# CDR Replacements in a Nanobody Facing the Arginine-Rich Helix of a DUF3293 Protein

## The target site and the starting interface

An arginine held in a salt bridge by a glutamate of the binder is the most distinctive feature of this site, and two more arginines follow it closely along the same target helix. The target is a DUF3293 domain-containing protein from an Actinomycetes bacterium, and the sequence shown may be one domain of it. The binder is a nanobody. Structures and outcomes alike are computed, not measured: each change in binding reflects how a structure prediction model rates that variant's interface.

Target sequence: MIDRQQLFAHYEAGIVAALDPALGDAQAAWSDPALFCVLRHEACAVLTAWNPGFEQLSDSVNQERNTRLRTRVVLSGLEYWESLNSAPDGTFIEPGYLVWGISQERACELAAAFAQFAIYWYDETGERSVIACDYAVE

Starting binder sequence: EVQLVESGGGLVQAGESLRLSCAASGSITSDYIAGWYRQPPGKQREGVAAISSDGSAEYAESVKGRFAISKANAKNTVYLQMNSLRPEDTAVYYCKVEHDNKSYWGQGTQVTVSS

Predicted complex (target, then binder):
């Protein structure tokens, strides 16, 4: 069982960037989701299927898991952008997705279905929160 | 630029099967998601099934176990096999392909299931 305080501290330290696909190959296309939420006046969730439950899986297995998550987002008709989440000590980078037009509850249901402990939530003012998902509490 | 053409719709009796095809023309990257959506009369368009380029498939709960999505990459074609059709499956069915963060839609094909 992972310690909830360590869980939140780990997530709160995470560095998240998302890619605005409308900017194409521009390097400035990657930015803090908070900026995008402010510019759009719209909330979003950032979630991933990478390394469920803090288990280190191979990149190929993690890519398959993220493809399943992306496929569910596409099936739901939701707009999404690519995201990257970095550990503050630089030990890893986790690919994921910024999802527009989704509720906190639905985003947590998706994350829990992929055994993720939490999601990032950004409100329309750019304020970031870490939202715990039920999977982490048993 | 990608163009999508659906075919295989029609009128069938409840319990029968149909197979929809979606043929893509143009260049599609090796990393794509293709899907089928439907719009029942007087209702909003809803997702039915989606398949990624690596073959992973996801389904709406209402069609799990009855519908199967598949692809033939050599033909740039995606299929939806619809078994045990019910009157509530009546809708215009649309194909969608998403790649390189762009979405492409077909024109739709009518499926009508009579009781």
């Amino acid at each position: 069982m992972i310690d909830r305080q360590q869980l939140f501290a780990h997530y709160e330290a995470g560095i998240v960037a998302a890619l605005d696909p409308a900017l194409g190959d521009a390097q400035a296309a990657w930015s803090d989701p908070a900026l995008f939420c402010v510019l759009r006046h719209e909330a979003c969730a950032v979630l991933t299927a990478w390394n469920p439950g803090f288990e280190q899986l191979s990149d190929s297995v993690n890519q398959e898991r993220n493809t399943r998550l992306r496929t569910r987002v596409v099936l739901s008709g939701l707009e999404y952008w690519e995201s990257l989440n970095s550990a503050p000590d630089g030990t890893f980078i986790e690919p994921g997705y910024l999802v527009w037009g989704i509720s906190q509850e639905r985003a947590c249901e998706l994350a829990a279905a992929f055994a993720q402990f939490a999601i990032y939530w950004y409100d329309e003012t750019g304020e970031r929160s870490v939202i715990a998902c039920d999977y982490a509490v048993e | 630029e990608v163009q999508l053409v659906e075919s295989g719709g029609g009128l069938v009796q409840a319990g029968e099967s149909l197979r929809l095809s979606c043929a893509a023309s143009g260049s599609i990257t090796s990393d794509y998601i293709a899907g089928w959506y439907r719009q029942p009369p007087g209702k909003q368009r809803e997702g039915v099934a989606a398949i990624s380029s690596d073959g992973s498939a996801e389904y709406a709960e209402s069609v799990k176990g009855r519908f199967a999505i598949s692809k033939a990459n050599a033909k740039n074609t995606v299929y939806l096999q619809m078994n045990s059709l019910r009157p509530e499956d009546t809708a215009v069915y649309y194909c969608k392909v998403e790649h390189d963060n762009k979405s492409y839609w077909g024109q739709g094909t009518q499926v009508t299931v009579s009781s």

Residues are numbered sequentially along each chain. The arginine in question is the target's Arg68, paired with the binder's Glu58 in CDR2; Glu58 also packs on the target's Thr71 and Arg72. In CDR1, Asp31 forms a salt bridge with the target's Arg70, and Ile33 packs on Arg70, Thr71 and Val74. Ala50 in CDR2 rests on the target's Leu75, and the framework residue Tyr37 hydrogen-bonds to the backbone of Val74. In CDR3, Glu98 hydrogen-bonds to and packs on the target's Tyr80, while Asn101 packs on Pro21. This starting design is the first incumbent, the design against which each variant is compared.

## Positions 52 and 32

The first variant carries Ser52Thr, in CDR2. Evaluated by the model, this binder is predicted to bind far more weakly than the incumbent. Ser52 makes only slight contact with the target's Thr67 and Thr71. With Thr52, the model finds no dependable placement of the binder, so no new contacts can be read. Threonine keeps the hydroxyl but adds a methyl group, and that extra bulk may be poorly tolerated here. The starting design remains the incumbent.

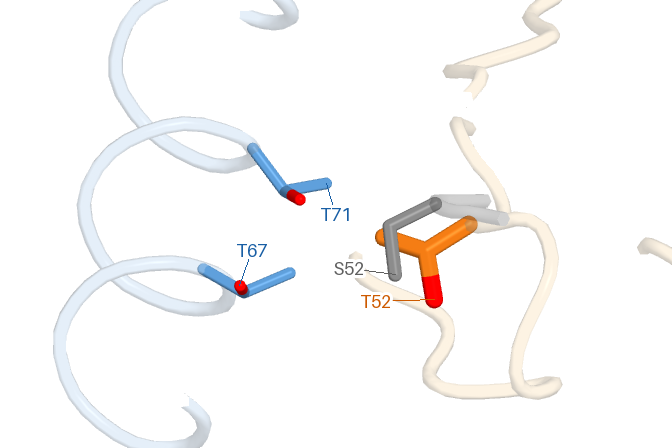
Close-up of Ser52Thr, with the old side chain in gray, the new one in orange and the target's Thr67 and Thr71 in blue. Here and below, any dashes link polar atoms that lie close in one sampled model; only those that persist from model to model count as bonds in the text.

The next variant carries Tyr32Glu, in CDR1. The effect of this replacement on predicted binding, judged against the incumbent, is a large reduction. Tyr32 has no lasting contact with the target, and with Glu32 the predicted complex becomes unreliable. No lost contact explains the result; swapping an aromatic ring for a negative charge may instead disturb the loop itself. The incumbent is unchanged.

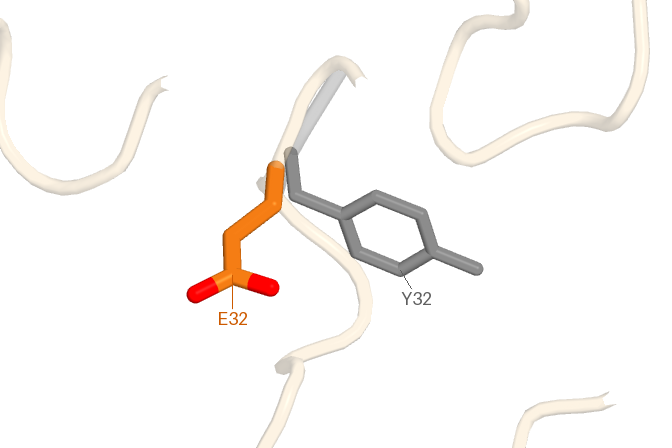
Close-up of Tyr32Glu, where no target residue is close enough to be drawn.

## Position 33 and its neighbors

A double variant combines Ile33Val in CDR1 with Asp54Trp in CDR2. Introduced into the binder together, they give a predicted affinity that is plainly compromised. Ile33 packs on the target's Arg70, Thr71 and Val74; the shorter Val33 keeps Thr71 and Val74 but loses Arg70. Asp54 only grazes Glu64 and Thr67, whereas Trp54 packs on Thr67. The added aromatic contact evidently does not make up the difference, though the pair cannot show which replacement is responsible. The incumbent stays.

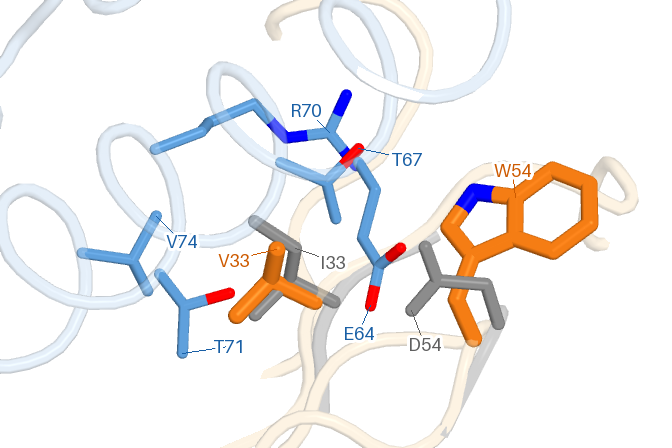
Close-up of Ile33Val and Asp54Trp, with the target's Glu64, Thr67, Arg70, Thr71 and Val74.

Ile33Leu is then made alone. As long as this replacement is included, the binder is predicted to underperform the incumbent by a wide margin. Ile33 has its three contacts on the target helix, but with Leu33 the model no longer commits to a binding arrangement. Leucine is as large and as greasy as isoleucine, so hydrophobicity alone does not account for the drop; the different branching of the side chain may matter. The starting design is still the incumbent.

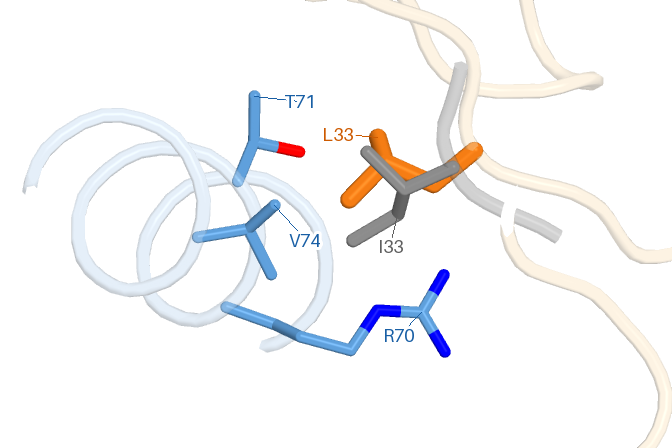
Close-up of Ile33Leu, with the target's Arg70, Thr71 and Val74.

The following variant pairs Ile33Tyr with Ala34Val, both in CDR1. Annotation for the binder: the two together make it bind the target better, by a plain predicted margin. Tyr33 packs on the target's Thr67, Arg70 and Val74, where Ile33 had packed on Arg70, Thr71 and Val74. Val34 adds a light touch on Val74, which Ala34 did not reach. Elsewhere, Ala50 gains packing on Val74, and Glu98 gains a salt bridge with Arg70 as Asp31 loses its own. The larger aromatic side chain probably suits the mixed surface of arginine, threonine and valine, but the two replacements are not separated. This variant, with Tyr33 and Val34, becomes the incumbent.

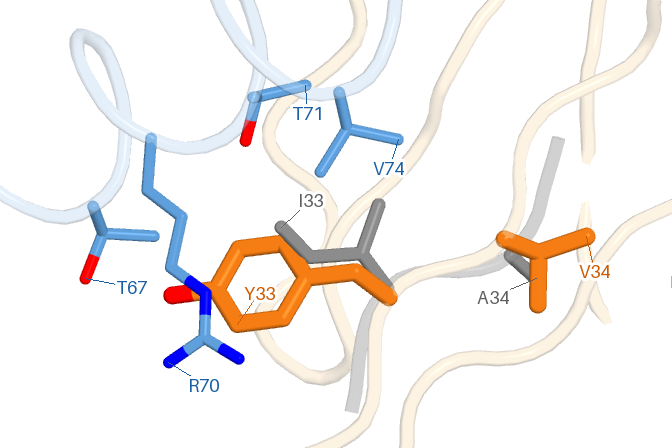
Close-up of Ile33Tyr and Ala34Val, with the target's Thr67, Arg70, Thr71 and Val74.

Tyr33Leu is tested in this new background. Evaluated on its own, the replacement is predicted to make the binder bind far more weakly than the incumbent. Tyr33 packs on the target's Thr67, Arg70 and Val74; with Leu33, no trustworthy complex emerges. Leucine has neither the ring nor the hydroxyl of tyrosine, and losing them is a likely cause. The incumbent keeps Tyr33.

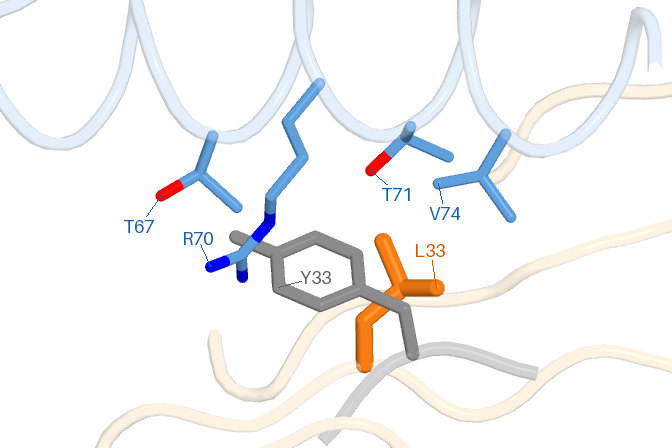
Close-up of Tyr33Leu, with the target's Thr67, Arg70, Thr71 and Val74.

Another variant joins Tyr33Leu to Ser52Asn in CDR2. The effect on predicted binding, judged against the incumbent, is again a large reduction. Tyr33 starts from the same three contacts, and Ser52 from its slight ones with the target's Thr67 and Thr71. Neither new side chain can be placed with confidence. Since Leu33 alone already brings a large predicted loss, Asn52 offers no visible rescue, and its own effect stays unknown. The incumbent is retained.

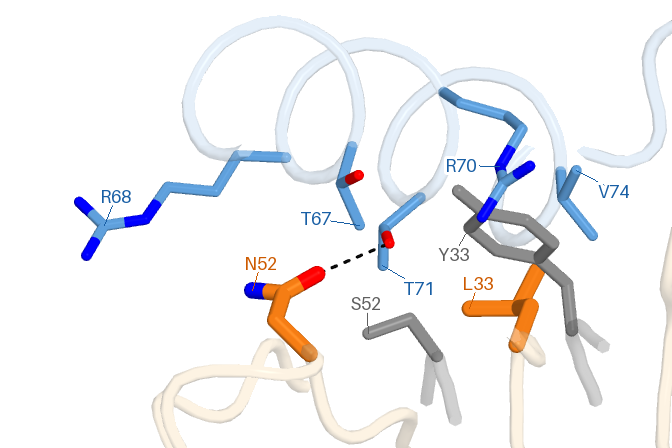
Close-up of Tyr33Leu and Ser52Asn, with the target's Thr67, Arg68, Arg70, Thr71 and Val74.

## CDR2 and the end of CDR1

Glu58Arg reverses a charge in CDR2. Introduced into the binder, it gives a predicted affinity that is severely compromised. In this incumbent, Glu58 packs on the target's Thr71 and Arg72 and forms its salt bridge with Arg72. With Arg58, the predicted binding arrangement falls apart. A positive side chain facing target arginines would be expected to repel them where glutamate attracts them. Glu58 therefore remains in the incumbent.

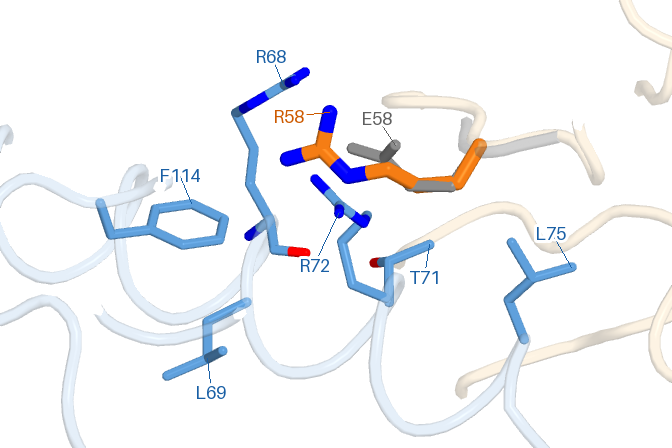
Close-up of Glu58Arg, laid onto the earlier design's pose, with the target's Arg68, Leu69, Thr71, Arg72, Leu75 and Phe114.

Gly35Tyr places a large side chain at the end of CDR1. As long as it is included, the binder is predicted to track the incumbent closely. Gly35 only brushes the target's Val74, whereas Tyr35 packs on Thr71 and hydrogen-bonds to it. The whole pose shifts, however. Tyr33 now packs on and hydrogen-bonds to the target's Glu64 but leaves Arg70 and Val74, and Tyr37 exchanges its hydrogen bond to the backbone of Val74 for packing on that residue. Gains and losses plausibly cancel. With no predicted advantage, the variant is not carried forward.

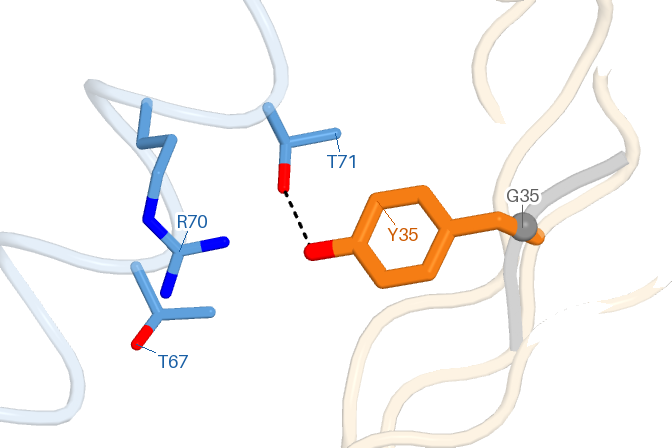
Close-up of Gly35Tyr, with the old binder laid onto the new pose and the target's Thr67, Arg70 and Thr71.

Ser56Leu is a replacement in CDR2. Annotation for the binder: it makes the nanobody bind the target better, again by a plain predicted margin. Ser56 makes only light contact with the target's Thr67, Arg68 and Thr71, while Leu56 packs firmly on Arg68 and Thr71. The gain comes even though Tyr33 gives up its packing on Thr67 and Glu98 its salt bridge with Arg70. A larger nonpolar side chain can cover the carbon-rich part of an arginine, which probably helps here. The design with Tyr33, Val34 and Leu56 is now the incumbent.

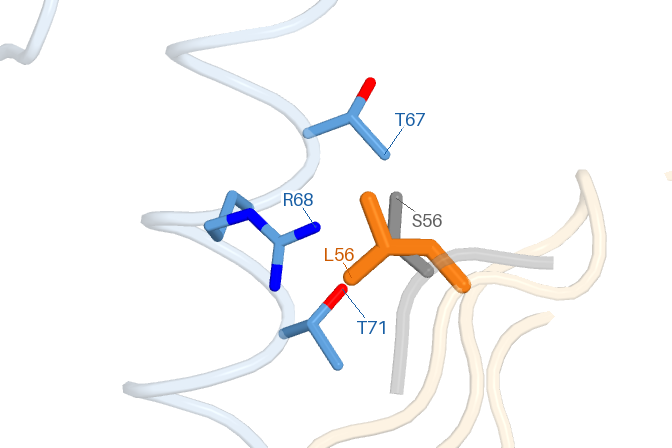
Close-up of Ser56Leu, with the target's Thr67, Arg68 and Thr71.

Glu58Arg is repeated in this background. Evaluated beside Leu56, the replacement is still predicted to leave the binder far weaker than the incumbent. Glu58 here has its salt bridge with the target's Arg68 and packs on Thr71 and Arg72; Arg58 again leaves the model without a convincing complex. The same charge clash is the likely reason, and the packing of Leu56 does not offset it. The incumbent is unchanged.

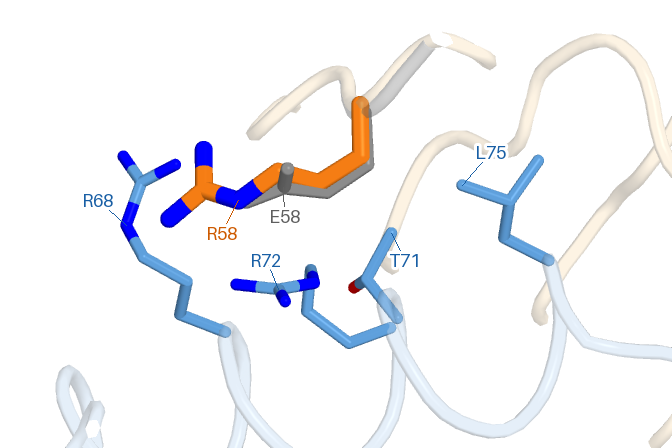
Close-up of Glu58Arg, laid onto the earlier design's pose, with the target's Arg68, Thr71, Arg72 and Leu75.

Ile51Thr also lies in CDR2. Its effect on predicted binding, judged against the incumbent, is a plain reduction. Ile51 touches the target's Thr71 only lightly, and Thr51 does just the same, so the contacts do not explain the loss. Threonine is more polar than isoleucine, and a weaker nonpolar environment within the binder is one possibility. Ile51 stays in the incumbent.

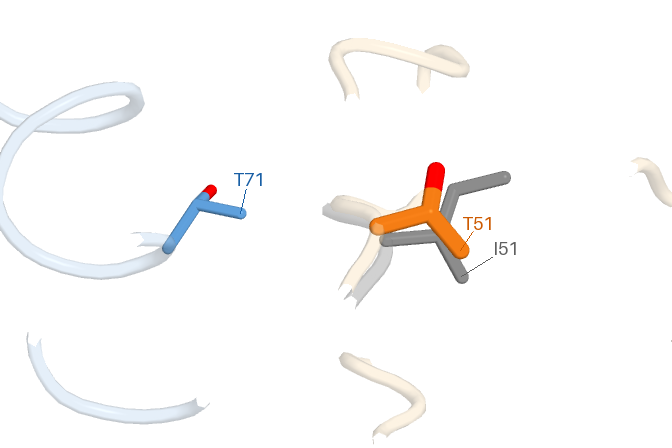
Close-up of Ile51Thr, with the target's Thr71.

## Positions 33 and 58 alongside Leu56

Tyr33Leu returns, now next to Leu56. Introduced into the binder, it gives a predicted affinity that is greatly compromised. This time the contacts can be read: Leu33 packs on the target's Arg70, Thr71 and Val74, just as Tyr33 does. Asp31 regains a salt bridge with Arg70, and Leu56 adds packing on Glu64 and Thr67. Against this, Tyr37 loses Gly77, and Ala50 loses both Val74 and Leu75. A leucine can thus touch the same residues without replacing what the tyrosine contributes, perhaps because its surface is smaller and lacks a ring. Tyr33 is kept.

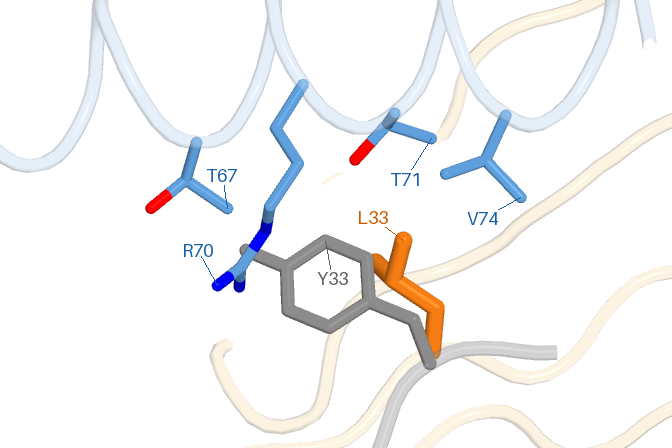
Close-up of Tyr33Leu, with the target's Thr67, Arg70, Thr71 and Val74.

Glu58Trp exchanges the acid for a large aromatic residue. As long as this replacement is included, the binder is predicted to underperform the incumbent badly. Glu58 pairs with the target's Arg68 and packs on Thr71 and Arg72, but Trp58 gives no pose that can be relied on. Tryptophan has ample surface for packing but no negative charge, and that missing charge is the likely problem. The incumbent holds.

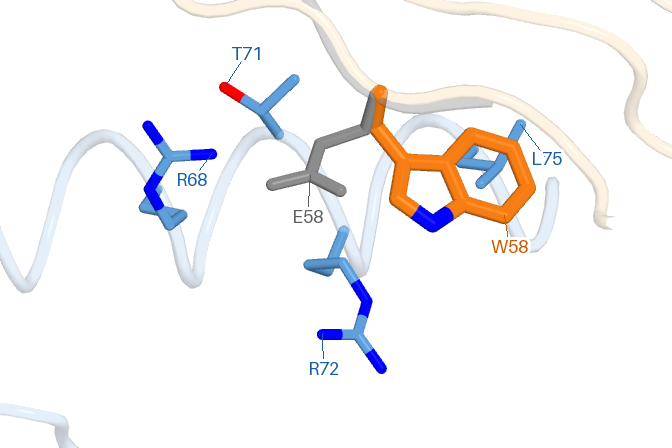
Close-up of Glu58Trp, laid onto the earlier design's pose, with the target's Arg68, Thr71, Arg72 and Leu75.

Glu58Tyr tries a smaller aromatic residue with a hydroxyl. Annotation for the binder: it makes the nanobody bind the target much worse, according to the prediction. The salt bridge with the target's Arg68 and the packing on Thr71 and Arg72 are the contacts at stake, and the model cannot settle how Tyr58 would replace them. A neutral hydroxyl is a poor substitute for a full negative charge beside arginines. Glu58 is retained once more.

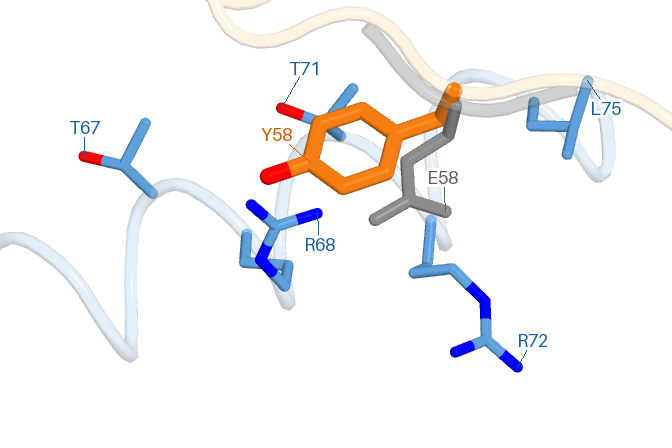
Close-up of Glu58Tyr, laid onto the earlier design's pose, with the target's Thr67, Arg68, Thr71, Arg72 and Leu75.

A CDR1 variant combines Tyr33Pro with Gly35Tyr. Evaluated as a pair, they are predicted to make the binder bind far more weakly than the incumbent. Tyr33 packs on the target's Arg70, Thr71 and Val74, and Gly35 lightly touches Val74; neither Pro33 nor Tyr35 receives a credible position. Proline removes the aromatic side chain and stiffens the backbone, a plausible source of trouble, but the pair does not isolate it. The incumbent remains as it was.

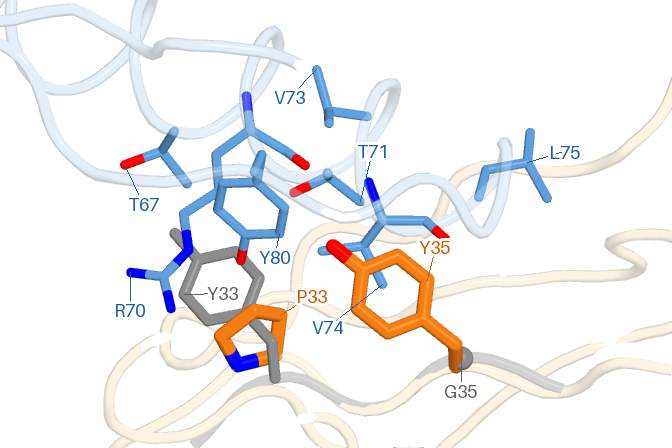
Close-up of Tyr33Pro and Gly35Tyr, laid onto the earlier design's pose, with the target's Thr67, Arg70, Thr71, Val73, Val74, Leu75 and Tyr80.

A further CDR1 pair is Tyr33Glu with Val34Trp. The effect on predicted binding, judged against the incumbent, is a large reduction. Tyr33 has its contacts with the target's Arg70, Thr71 and Val74, and Val34 a faint one with Val74. No stable arrangement is predicted for Glu33 and Trp34. A glutamate could in principle attract Arg70, but it is a poor match for Val74; the bulk of Trp34 may also contribute, and the two effects cannot be separated. Tyr33 and Val34 stay.

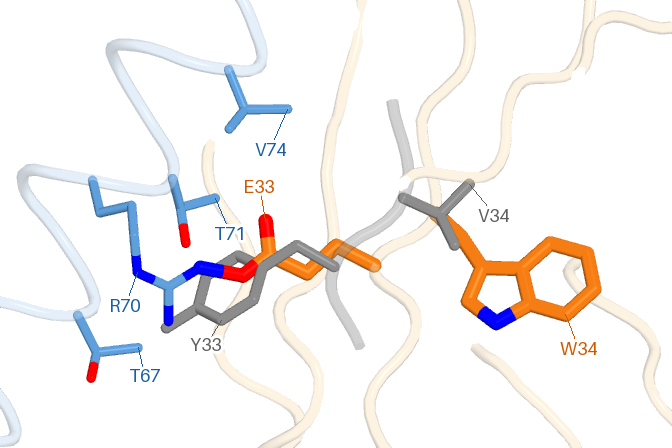
Close-up of Tyr33Glu and Val34Trp, with the target's Thr67, Arg70, Thr71 and Val74.

## The CDR3 contact with Tyr80

Glu98Ile changes an acidic residue of CDR3. Introduced into the binder, it gives a predicted affinity that is plainly compromised. Glu98 hydrogen-bonds to the target's Tyr80 and packs on it. Ile98 still packs on Tyr80 and adds Val74, but its hydrocarbon side chain cannot supply that hydrogen bond. Tyr33 and Leu56 both gain packing on Thr67, while Leu56 loses Thr71. The lost polar contact probably outweighs the extra nonpolar ones. Glu98 stays in the incumbent.

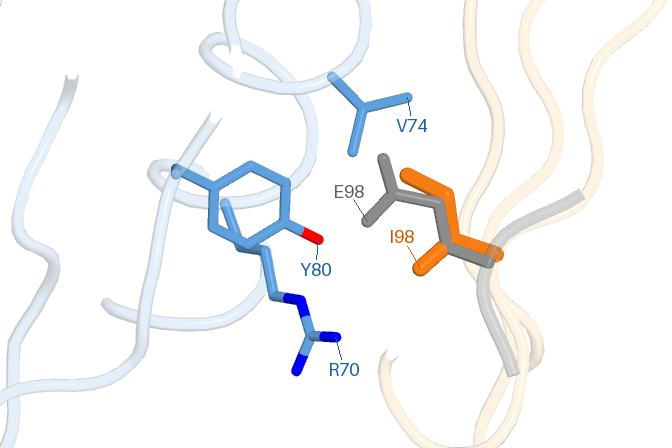
Close-up of Glu98Ile, with the target's Arg70, Val74 and Tyr80.

## The resulting interface

The overall best design carries Ile33Tyr, Ala34Val and Ser56Leu, and is predicted to bind far better than the starting design. Its modelled interface is confident, though whether it binds in reality is unknown.

Final binder sequence: EVQLVESGGGLVQAGESLRLSCAASGSITSDYYVGWYRQPPGKQREGVAAISSDGLAEYAESVKGRFAISKANAKNTVYLQMNSLRPEDTAVYYCKVEHDNKSYWGQGTQVTVSS

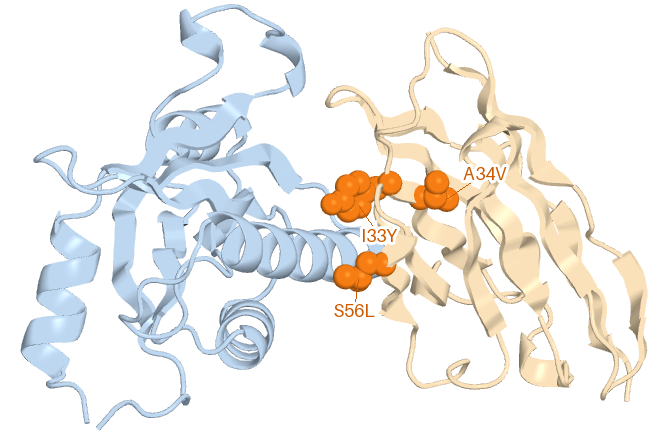
The whole final complex, with the target in pale blue, the binder in pale orange and the side chains that differ from the start as orange spheres.

## What this target wants from a binder

The predictions favor a negative charge at position 58, facing the target's Arg68 and Arg72. Arginine, tryptophan and tyrosine all bring large predicted losses there, so neither a positive charge nor a neutral aromatic residue serves. Aspartate is untested.

At position 33, they favor tyrosine against the target's Arg70, Thr71 and Val74. Leucine fares far worse in every background tried, even when it reaches the same residues. Proline and glutamate also fare far worse, but only alongside other replacements. The gain from tyrosine itself arrives together with Val34, so its share is uncertain.

At position 56, a nonpolar side chain large enough to pack on Arg68 and Thr71 is favored over serine; leucine is the only one tried. At position 98, glutamate is favored over isoleucine, consistent with a polar partner for Tyr80. Around these, Ala50 packs on Val74 and Leu75, Tyr37 contacts Val74 and Gly77, and Asn101 packs on Pro21. None of the three has been varied, so their contacts are best preserved.

Positions with little target contact still deserve care. Ser52Thr, Tyr32Glu and Ile51Thr are all predicted to weaken binding, while Gly35Tyr alone is roughly neutral because it rearranges the pose. The computed picture therefore favors keeping the acids that face Arg68 and Tyr80, adding nonpolar or aromatic surface along the helix between them, and avoiding replacements that give up a charge or hydrogen bond merely to gain bulk.